# Fitting a minibinder to nitrite reductase

An arginine sits in a lysine-rich loop of bacterial nitrite reductase, offering a partner both a positive charge and a long side chain to lean on. This enzyme is our target, and the starting design is a 72-residue minibinder that meets it mostly through a long loop between the binder's second and third helices.

Target sequence: MPEKTNTVSLVMRIPAGRVPMDVMKEVCRIVEQYNLEMYLTTQQNLRINNVPEHALETIKARITPYGIAFKAKGLFPLPRVCVGAPHCKMAKIDTARLNENIMNVFADRTNIKEKFKMAIAGCTFGCSGTKYTDIAIEATGAGFNVYAGGKGGVSPRVGTRIQKAITETEVIKVIETLVDFHQKKTSKKQRMYKLLDDPSFPYQKV

Starting binder: SFEVEEAKRMIRELNKNVYDPKAAYILSQANQAVAPGNDDYTTPEELKIDVDDLDDEELKYLYYLIIYLLNQ

Computed backbone of the complex, before any changes:
């Protein structure tokens, strides 16, 4: 009986929190069939709990044809993304489209530390948690602002603005520079806020 | 301080034993405390904590949290 079966959790990566209908239907069938639990994570992903360990690969195989990736060590993180245009009247941009453009550049990166996180907001309200995230992008009327070194938790830190009013192309270059810098500095300096104090950090507060 | 160094020692020991369910549970709670959004972590390797990534405030907090969880 299931109570004696080893279980694991499985996390489906959901870009910008936008769940395709065909994916949702298949997940519902799986959850009903195996009597599982669905949980919407605080990172806008879909976590499936109580998966029997022996069924894990079968369940993955049913979901993979829909183009869904699963959370694994070292992947470039999906940013938290606010709803953006057109649903939010404050948003300056379609944040899901910006997220797609960023991920098209970085999706094949490997060896990214698990505590390296990103957030995107379509305005300065920062609803996706941009003030408390390692790398954050906020749209403004003049372009994009980029923040680095924010974090939440028991010792929260507001990110430092390192770019002001730059273009989308420039945002992508900044992300690349920060990721490359983070990877070069070894596992001992995994959090972005500690890297801000490195004399070789490539940006200044602006 | 004693709390900072002892937290590092306890976390390193928990990391070594991450495949033990109790250690994994404690590391899961520790991750939540210092890096919200870790409800996406589902494998033992994802739960390991690099102590050099934490500041003294975080390490002091984890010292008391881990002792509390070990005594449950």
């Amino acid at each position: 009986m299931p109570e004696k079966t080893n279980t694991v959790s499985l996390v489906m990566r959901i870009p910008a929190g936008r769940v395709p209908m065909d994916v949702m239907k298949e997940v519902c069938r799986i959850v009903e069939q195996y009597n599982l639990e669905m949980y919407l994570t605080t990172q806008q992903n879909l976590r499936i709990n109580n998966v029997p360990e022996h069924a894990l690969e079968t369940i993955k195989a049913r979901i993979t044809p829909y183009g869904i990736a699963f959370k694994a060590k070292g992947l470039f993180p999906l940013p938290r993304v606010c709803v953006g245009a057109p649903h939010c009247k404050m948003a300056k941009i379609d944040t899901a489209r910006l997220n797609e453009n960023i991920m098209n550049v970085f999706a094949d990166r490997t060896n990214i530390k698990e505590k390296f996180k990103m957030a995107i907001a379509g305005c300065t309200f920062g609803c996706s948690g941009t003030k408390y995230t390692d790398i954050a992008i906020e749209a403004t009327g003049a372009g994009f602002n980029v923040y680095a070194g924010g974090k939440g938790g028991v010792s929260p830190r507001v990110g430092t603005r390192i770019q002001k009013a730059i273009t989308e192309t420039e945002v992508i270059k900044v992300i690349e520079t920060l990721v490359d810098f983070h990877q070069k500095k070894t596992s001992k300096k995994q959090r972005m806020y500690k890297l801000l104090d490195d004399p070789s950090f490539p940006y200044q507060k602006v | 301080s004693f709390e900072v160094e002892e937290a590092k020692r306890m976390i390193r020991e928990l990391n070594k034993n991450v495949y033990d369910p109790k250690a994994a549970y404690i590391l899961s709670q520790a991750n939540q405390a210092v890096a919200p959004g870790n409800d996406d972590y589902t494998t033992p390797e994802e739960l390991k904590i690099d102590v050099d990534d934490l500041d003294d405030e975080e390490l002091k907090y984890l010292y008391y949290l881990i002792i509390y969880l070990l005594n449950q």

Each trial mutates the current lead, meaning the best binder so far. All structures and binding outcomes are computed, and none has been tested by experiment.

## 1. Asp39→Met, Glu46→Met and Glu58→Ser

Modeling suggests that Asp39→Met, Glu46→Met and Glu58→Ser together greatly loosen binding. In the starting binder's loop, Asp39 hydrogen-bonds to target Tyr39 and Thr42, and Glu46 forms a salt bridge with target Lys71. On helix 3, Glu58 pairs with target Lys151.

The variant cannot be placed reliably on the target. Stripping acids from a binder that faces so much positive charge is a plausible cause, though no single mutation can be blamed. The starting design stays.

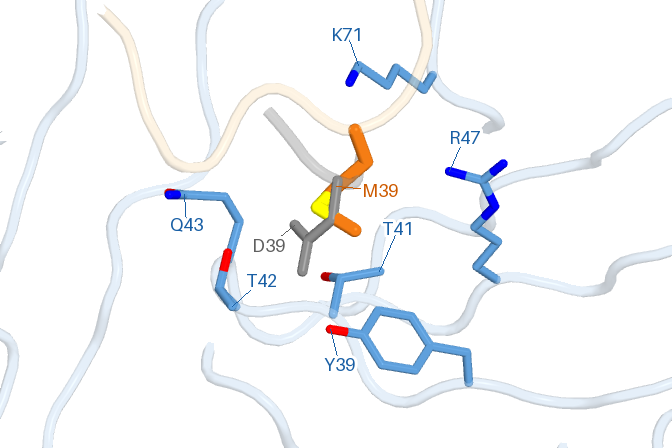
Asp39→Met near target Tyr39, Thr42 and Arg47, with the old side chain gray, the new one orange and target residues blue. Throughout, dashed lines are the polar contacts of just the one model drawn; the description keeps to bonds found in a majority of the models.

## 2. Ala35→Tyr

With Ala35→Tyr, the binder is predicted to outperform the current lead. The loop alanine rests against target Lys115, while tyrosine reaches target Arg191 as well. An aromatic ring can lie along such long side chains, which may explain the gain. Binder Asp40 also picks up a salt bridge to target Lys71. Tyr35 is carried forward.

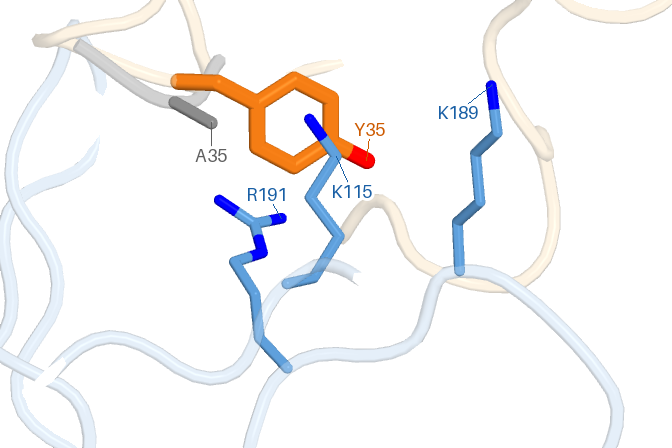
Ala35→Tyr with target Lys115, Lys189 and Arg191.

## 3. Ala33→Leu and Asp39→Trp

The variant with Ala33→Leu and Asp39→Trp is judged worse in predicted binding. On helix 2, leucine touches target Val154 but lacks alanine's backbone hydrogen bond to it. Tryptophan gives up the aspartate's hydrogen bonds and only grazes target Arg47, so it may be too bulky for this polar spot. Either mutation could be responsible, and neither is kept.

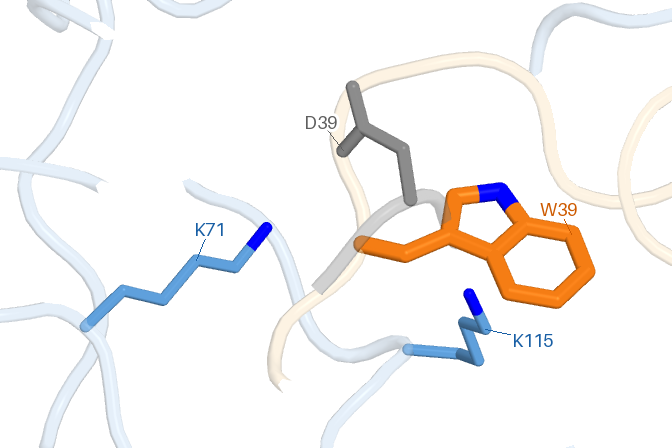
Asp39→Trp near target Lys71 and Lys115, with the old binder laid onto the new pose.

## 4. Asn38→Asp

Next comes Asn38→Asp, and predicted binding improves. The loop asparagine hardly reaches target Lys115, whereas aspartate forms salt bridges with target Lys115 and Lys117. These side chains are nearly the same shape, so the added negative charge is the likely reason. Asp38 joins the lead.

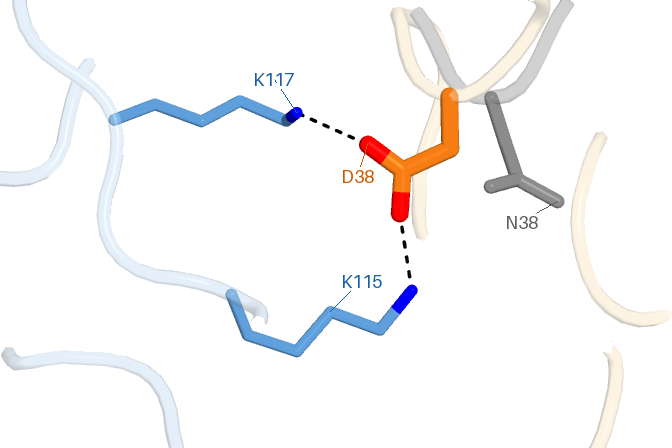
Asn38→Asp with target Lys115 and Lys117.

## 5. Tyr19→Lys and Gly37→Trp

The modeled complex suggests that Tyr19→Lys with Gly37→Trp tightens binding. Binder position 19, in an earlier loop, makes no lasting target contact with either side chain. Gly37 only brushes the surface, but tryptophan settles against target Thr42, Gln43, Arg80 and Tyr132.

The contacts point to the large ring filling unused space, although this trial cannot separate the mutations. Both are carried forward.

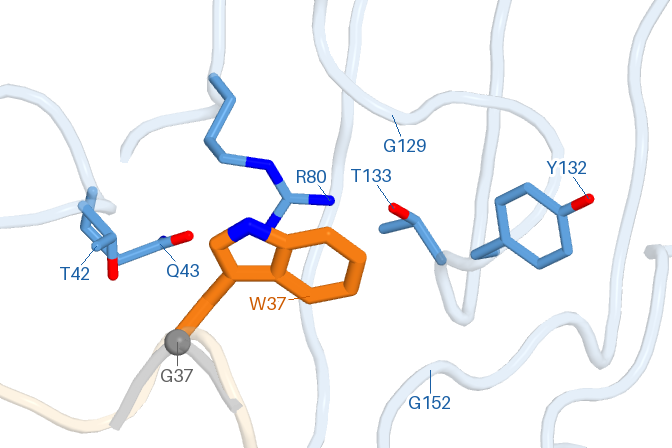
Gly37→Trp among target Thr42, Gln43, Arg80 and Tyr132.

## 6. Ala33→Leu, Tyr41→Glu and Asp53→Gln

Given Ala33→Leu, Tyr41→Glu and Asp53→Gln, the binder is predicted to fall far short of the current lead. It adopts a different pose, in which its Glu41 hydrogen-bonds to target Thr41 and Asn45, whereas the tyrosine made only glancing contacts.

However, Leu33 loses target Val154, and Gln53 exchanges the aspartate's bonds to target Arg191 and Tyr193 for contact with Lys188. New hydrogen bonds in one place apparently cannot offset disruption elsewhere. The lead is unchanged.

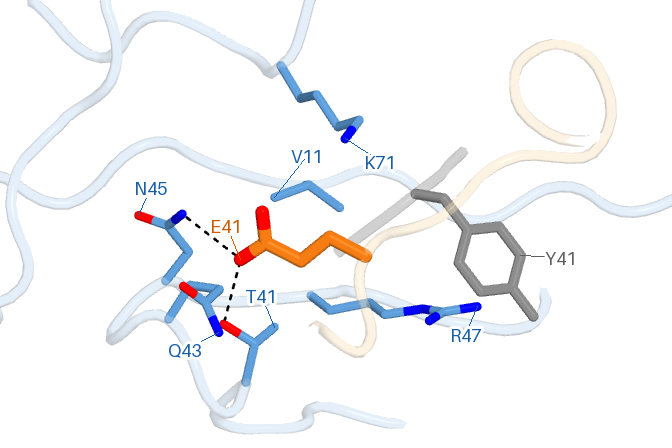
Tyr41→Glu with target Val11, Thr41, Asn45 and Lys71.

## 7. Glu58→Tyr

The Glu58→Tyr variant is judged far worse in computed binding. In the current lead, this helix 3 glutamate forms salt bridges with target Lys151 and Arg191. Tyrosine hydrogen-bonds to Lys151 and the nearby target backbone and lies against target Val154 and Ser155, but it carries no charge.

The lost salt bridges probably outweigh those additions, and binder Val34 also loses its backbone bond to target Arg191. Glu58 stays.

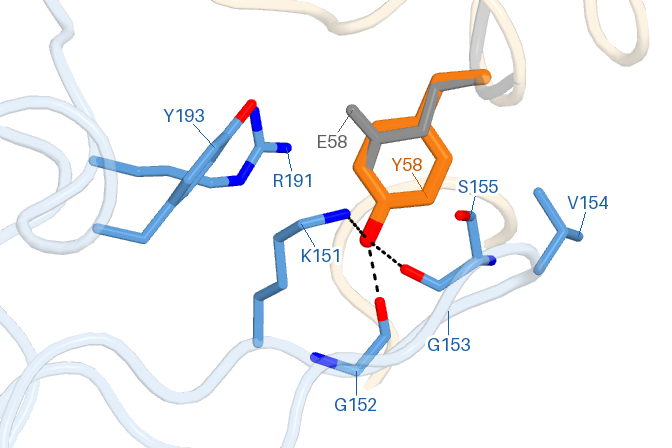
Glu58→Tyr with target Lys151, Val154, Ser155 and Arg191.

## 8. Pro36→Leu

For Pro36→Leu, predicted binding worsens. The proline sits against target Gly152 and Gly153, and its backbone bonds to target Thr42. Leucine touches target Gly152 and Tyr132, while binder Trp37 loses its own contact with Tyr132. Proline's rigid ring may hold the loop in a shape that suits its neighbor, and it is retained.

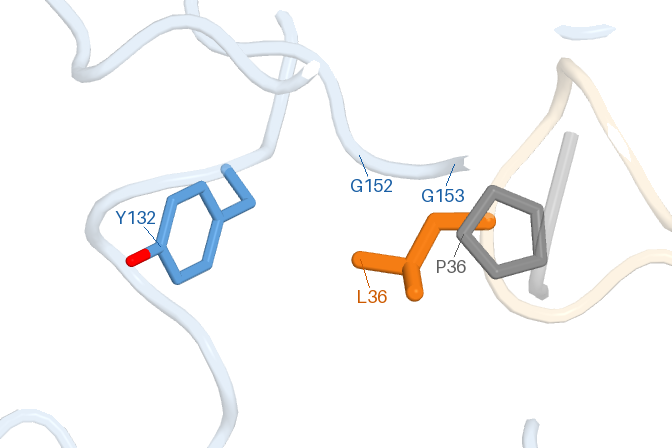
Pro36→Leu with target Tyr132, Gly152 and Gly153.

## 9. Ala33→Leu, Asp40→Tyr and Asp53→Asn

Modeling indicates that Ala33→Leu, Asp40→Tyr and Asp53→Asn sharply loosen binding. Leu33 keeps the backbone bond to target Val154 this time. Tyr40 leans on target Arg47, abandoning the aspartate's bonds to target Asn45 and Lys71, and Asn53 shifts from target Arg191 toward Ser187, Lys188 and Lys189.

Removing the loop acids is a likely cause, but their separate costs are unknown. None of the mutations is kept.

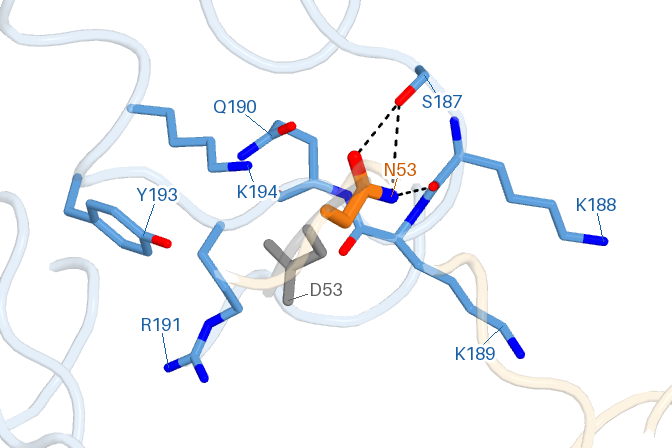
Asp53→Asn with target Ser187, Lys188, Lys189 and Arg191.

## 10. Glu46→Asp

With Glu46→Asp, the binder is expected to perform about like the current lead. The shorter acid loses the salt bridge to target Lys71 and remains close to the like charge of target Glu114. That bridge therefore seems to contribute little. With no clear gain, Glu46 stays.

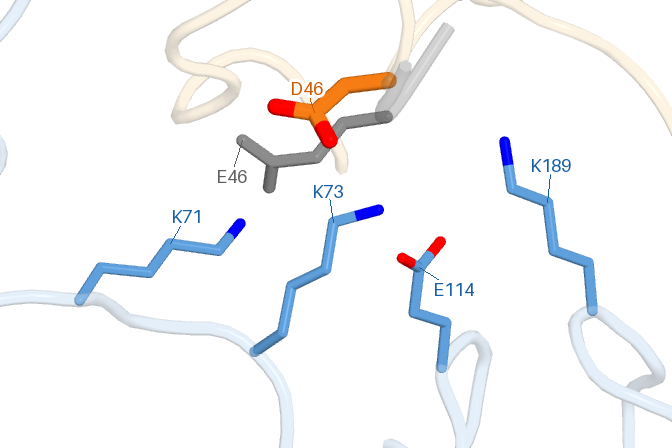
Glu46→Asp with target Lys71 and Glu114.

## 11. Asp53→Glu

Against the current lead, the Asp53→Glu variant has far worse predicted binding. The loop aspartate forms a salt bridge with target Arg191 and hydrogen-bonds to its backbone, while its own backbone bonds to target Arg191 and Tyr193. Glutamate still touches Arg191 and finds target Lys189 and Lys194, but that network is gone.

The charge is unchanged, so one extra carbon appears enough to spoil a close geometric fit. Asp53 is retained.

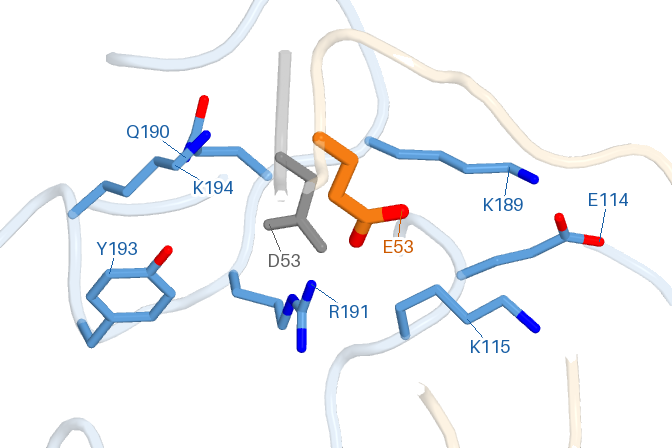
Asp53→Glu with target Lys189, Arg191, Tyr193 and Lys194.

## 12. Asn31→His, Tyr41→Asp and Thr42→Gln

Here the mutations are Asn31→His, Tyr41→Asp and Thr42→Gln, and predicted binding improves. On helix 2, His31 hydrogen-bonds to target Lys115, which the asparagine only skimmed in the current lead. Binder position 41 remains marginal at the interface. Binder Thr42 rested on target Ser9, Leu10 and Val11, whereas Gln42 hydrogen-bonds to Ser9 and reaches target Arg47.

Binder Asp39 also moves its hydrogen bonding from target Tyr39 to Thr41. The new polar contacts may help, but the credit belongs to the set, which is carried forward.

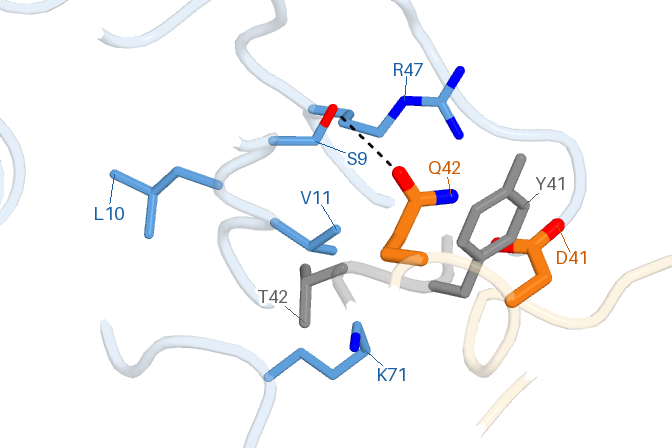
Thr42→Gln and Tyr41→Asp with target Ser9, Val11 and Arg47.

## 13. Asp38→Tyr

The modeled complex suggests that Asp38→Tyr weakens binding. Tyrosine lies against target Lys115 and Lys117 but cannot replace the salt bridges. Aspartate has now outranked both a small and a large neutral residue here, strengthening the inference that charge matters. Asp38 stays.

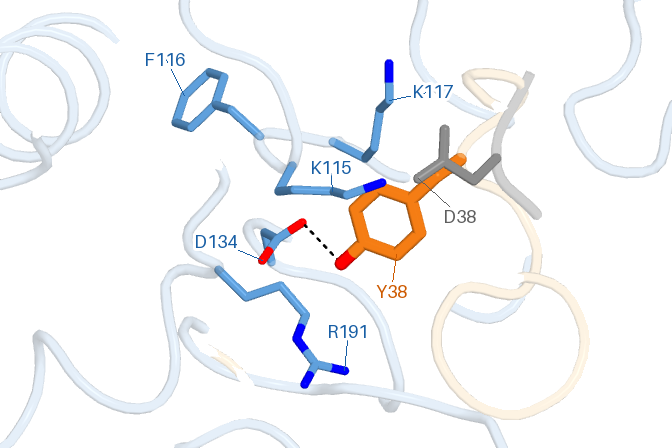
Asp38→Tyr with target Lys115 and Lys117.

## 14. Trp37→Gly

With Trp37→Gly, the binder is predicted to underperform the current lead. The ring's packing against target Thr42, Arg80 and Tyr132 dwindles to a faint contact with Thr42. Because binder Lys19 remains, this reversal isolates the tryptophan and supports its part in the gain of trial 5. Trp37 is kept.

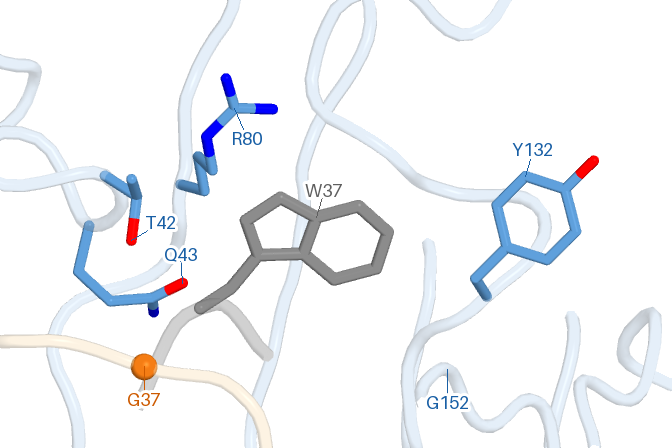
Trp37→Gly with target Thr42, Arg80 and Tyr132.

## 15. Glu45→Lys

The Glu45→Lys variant is judged worse in modeled binding. The loop glutamate bonds through its backbone to target Lys189, while lysine makes no stable contact. A backbone bond does not itself explain a side-chain preference, but repulsion from the lysine-rich target loop may push this segment away. Glu45 stays.

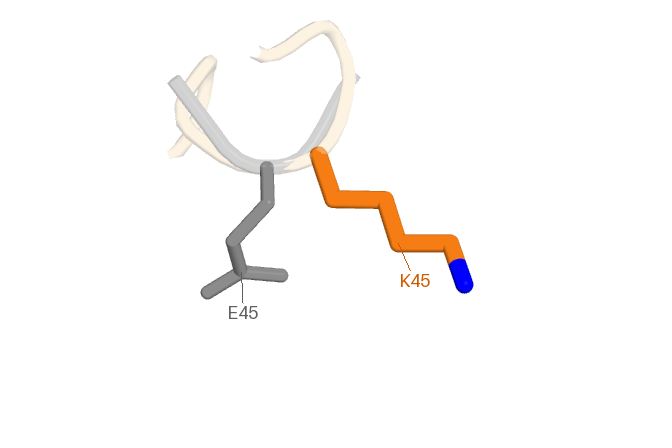
Glu45→Lys, with no target residue close enough to be drawn.

## What this target wants

The best design is the lead from trial 12, which is predicted to bind far better than the start and has a confidently modeled interface. It carries Tyr19→Lys, Asn31→His, Ala35→Tyr, Gly37→Trp, Asn38→Asp, Tyr41→Asp and Thr42→Gln.

Final binder: SFEVEEAKRMIRELNKNVKDPKAAYILSQAHQAVYPWDDDDQTPEELKIDVDDLDDEELKYLYYLIIYLLNQ

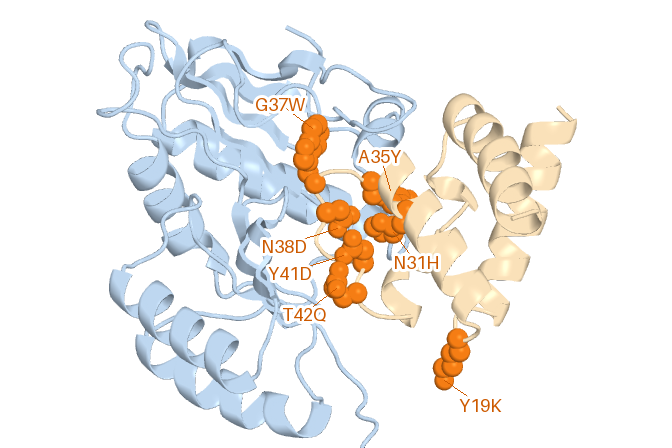
The final complex, with the target pale blue, the binder pale orange and side chains that differ from the start as orange spheres.

The predictions favor well-placed acids facing the target's basic residues: binder Asp38 at target Lys115 and Lys117, Asp53 at target Arg191, and Glu58 at target Lys151 and Arg191. They also favor aromatic rings where small residues leave room, with binder Tyr35 along target Lys115 and Arg191, Trp37 against target Thr42, Arg80 and Tyr132, and Pro36 between the rings. Polar residues at binder positions 31, 39, 40 and 42 have support only from grouped mutations, and position 46 accepts either acid.

The same predictions argue against putting tyrosine in place of the acid at binder position 38 or 58, leucine at 36, or lysine at 45. At position 53 they favor aspartate specifically, since even a slightly longer acid comes at a large cost.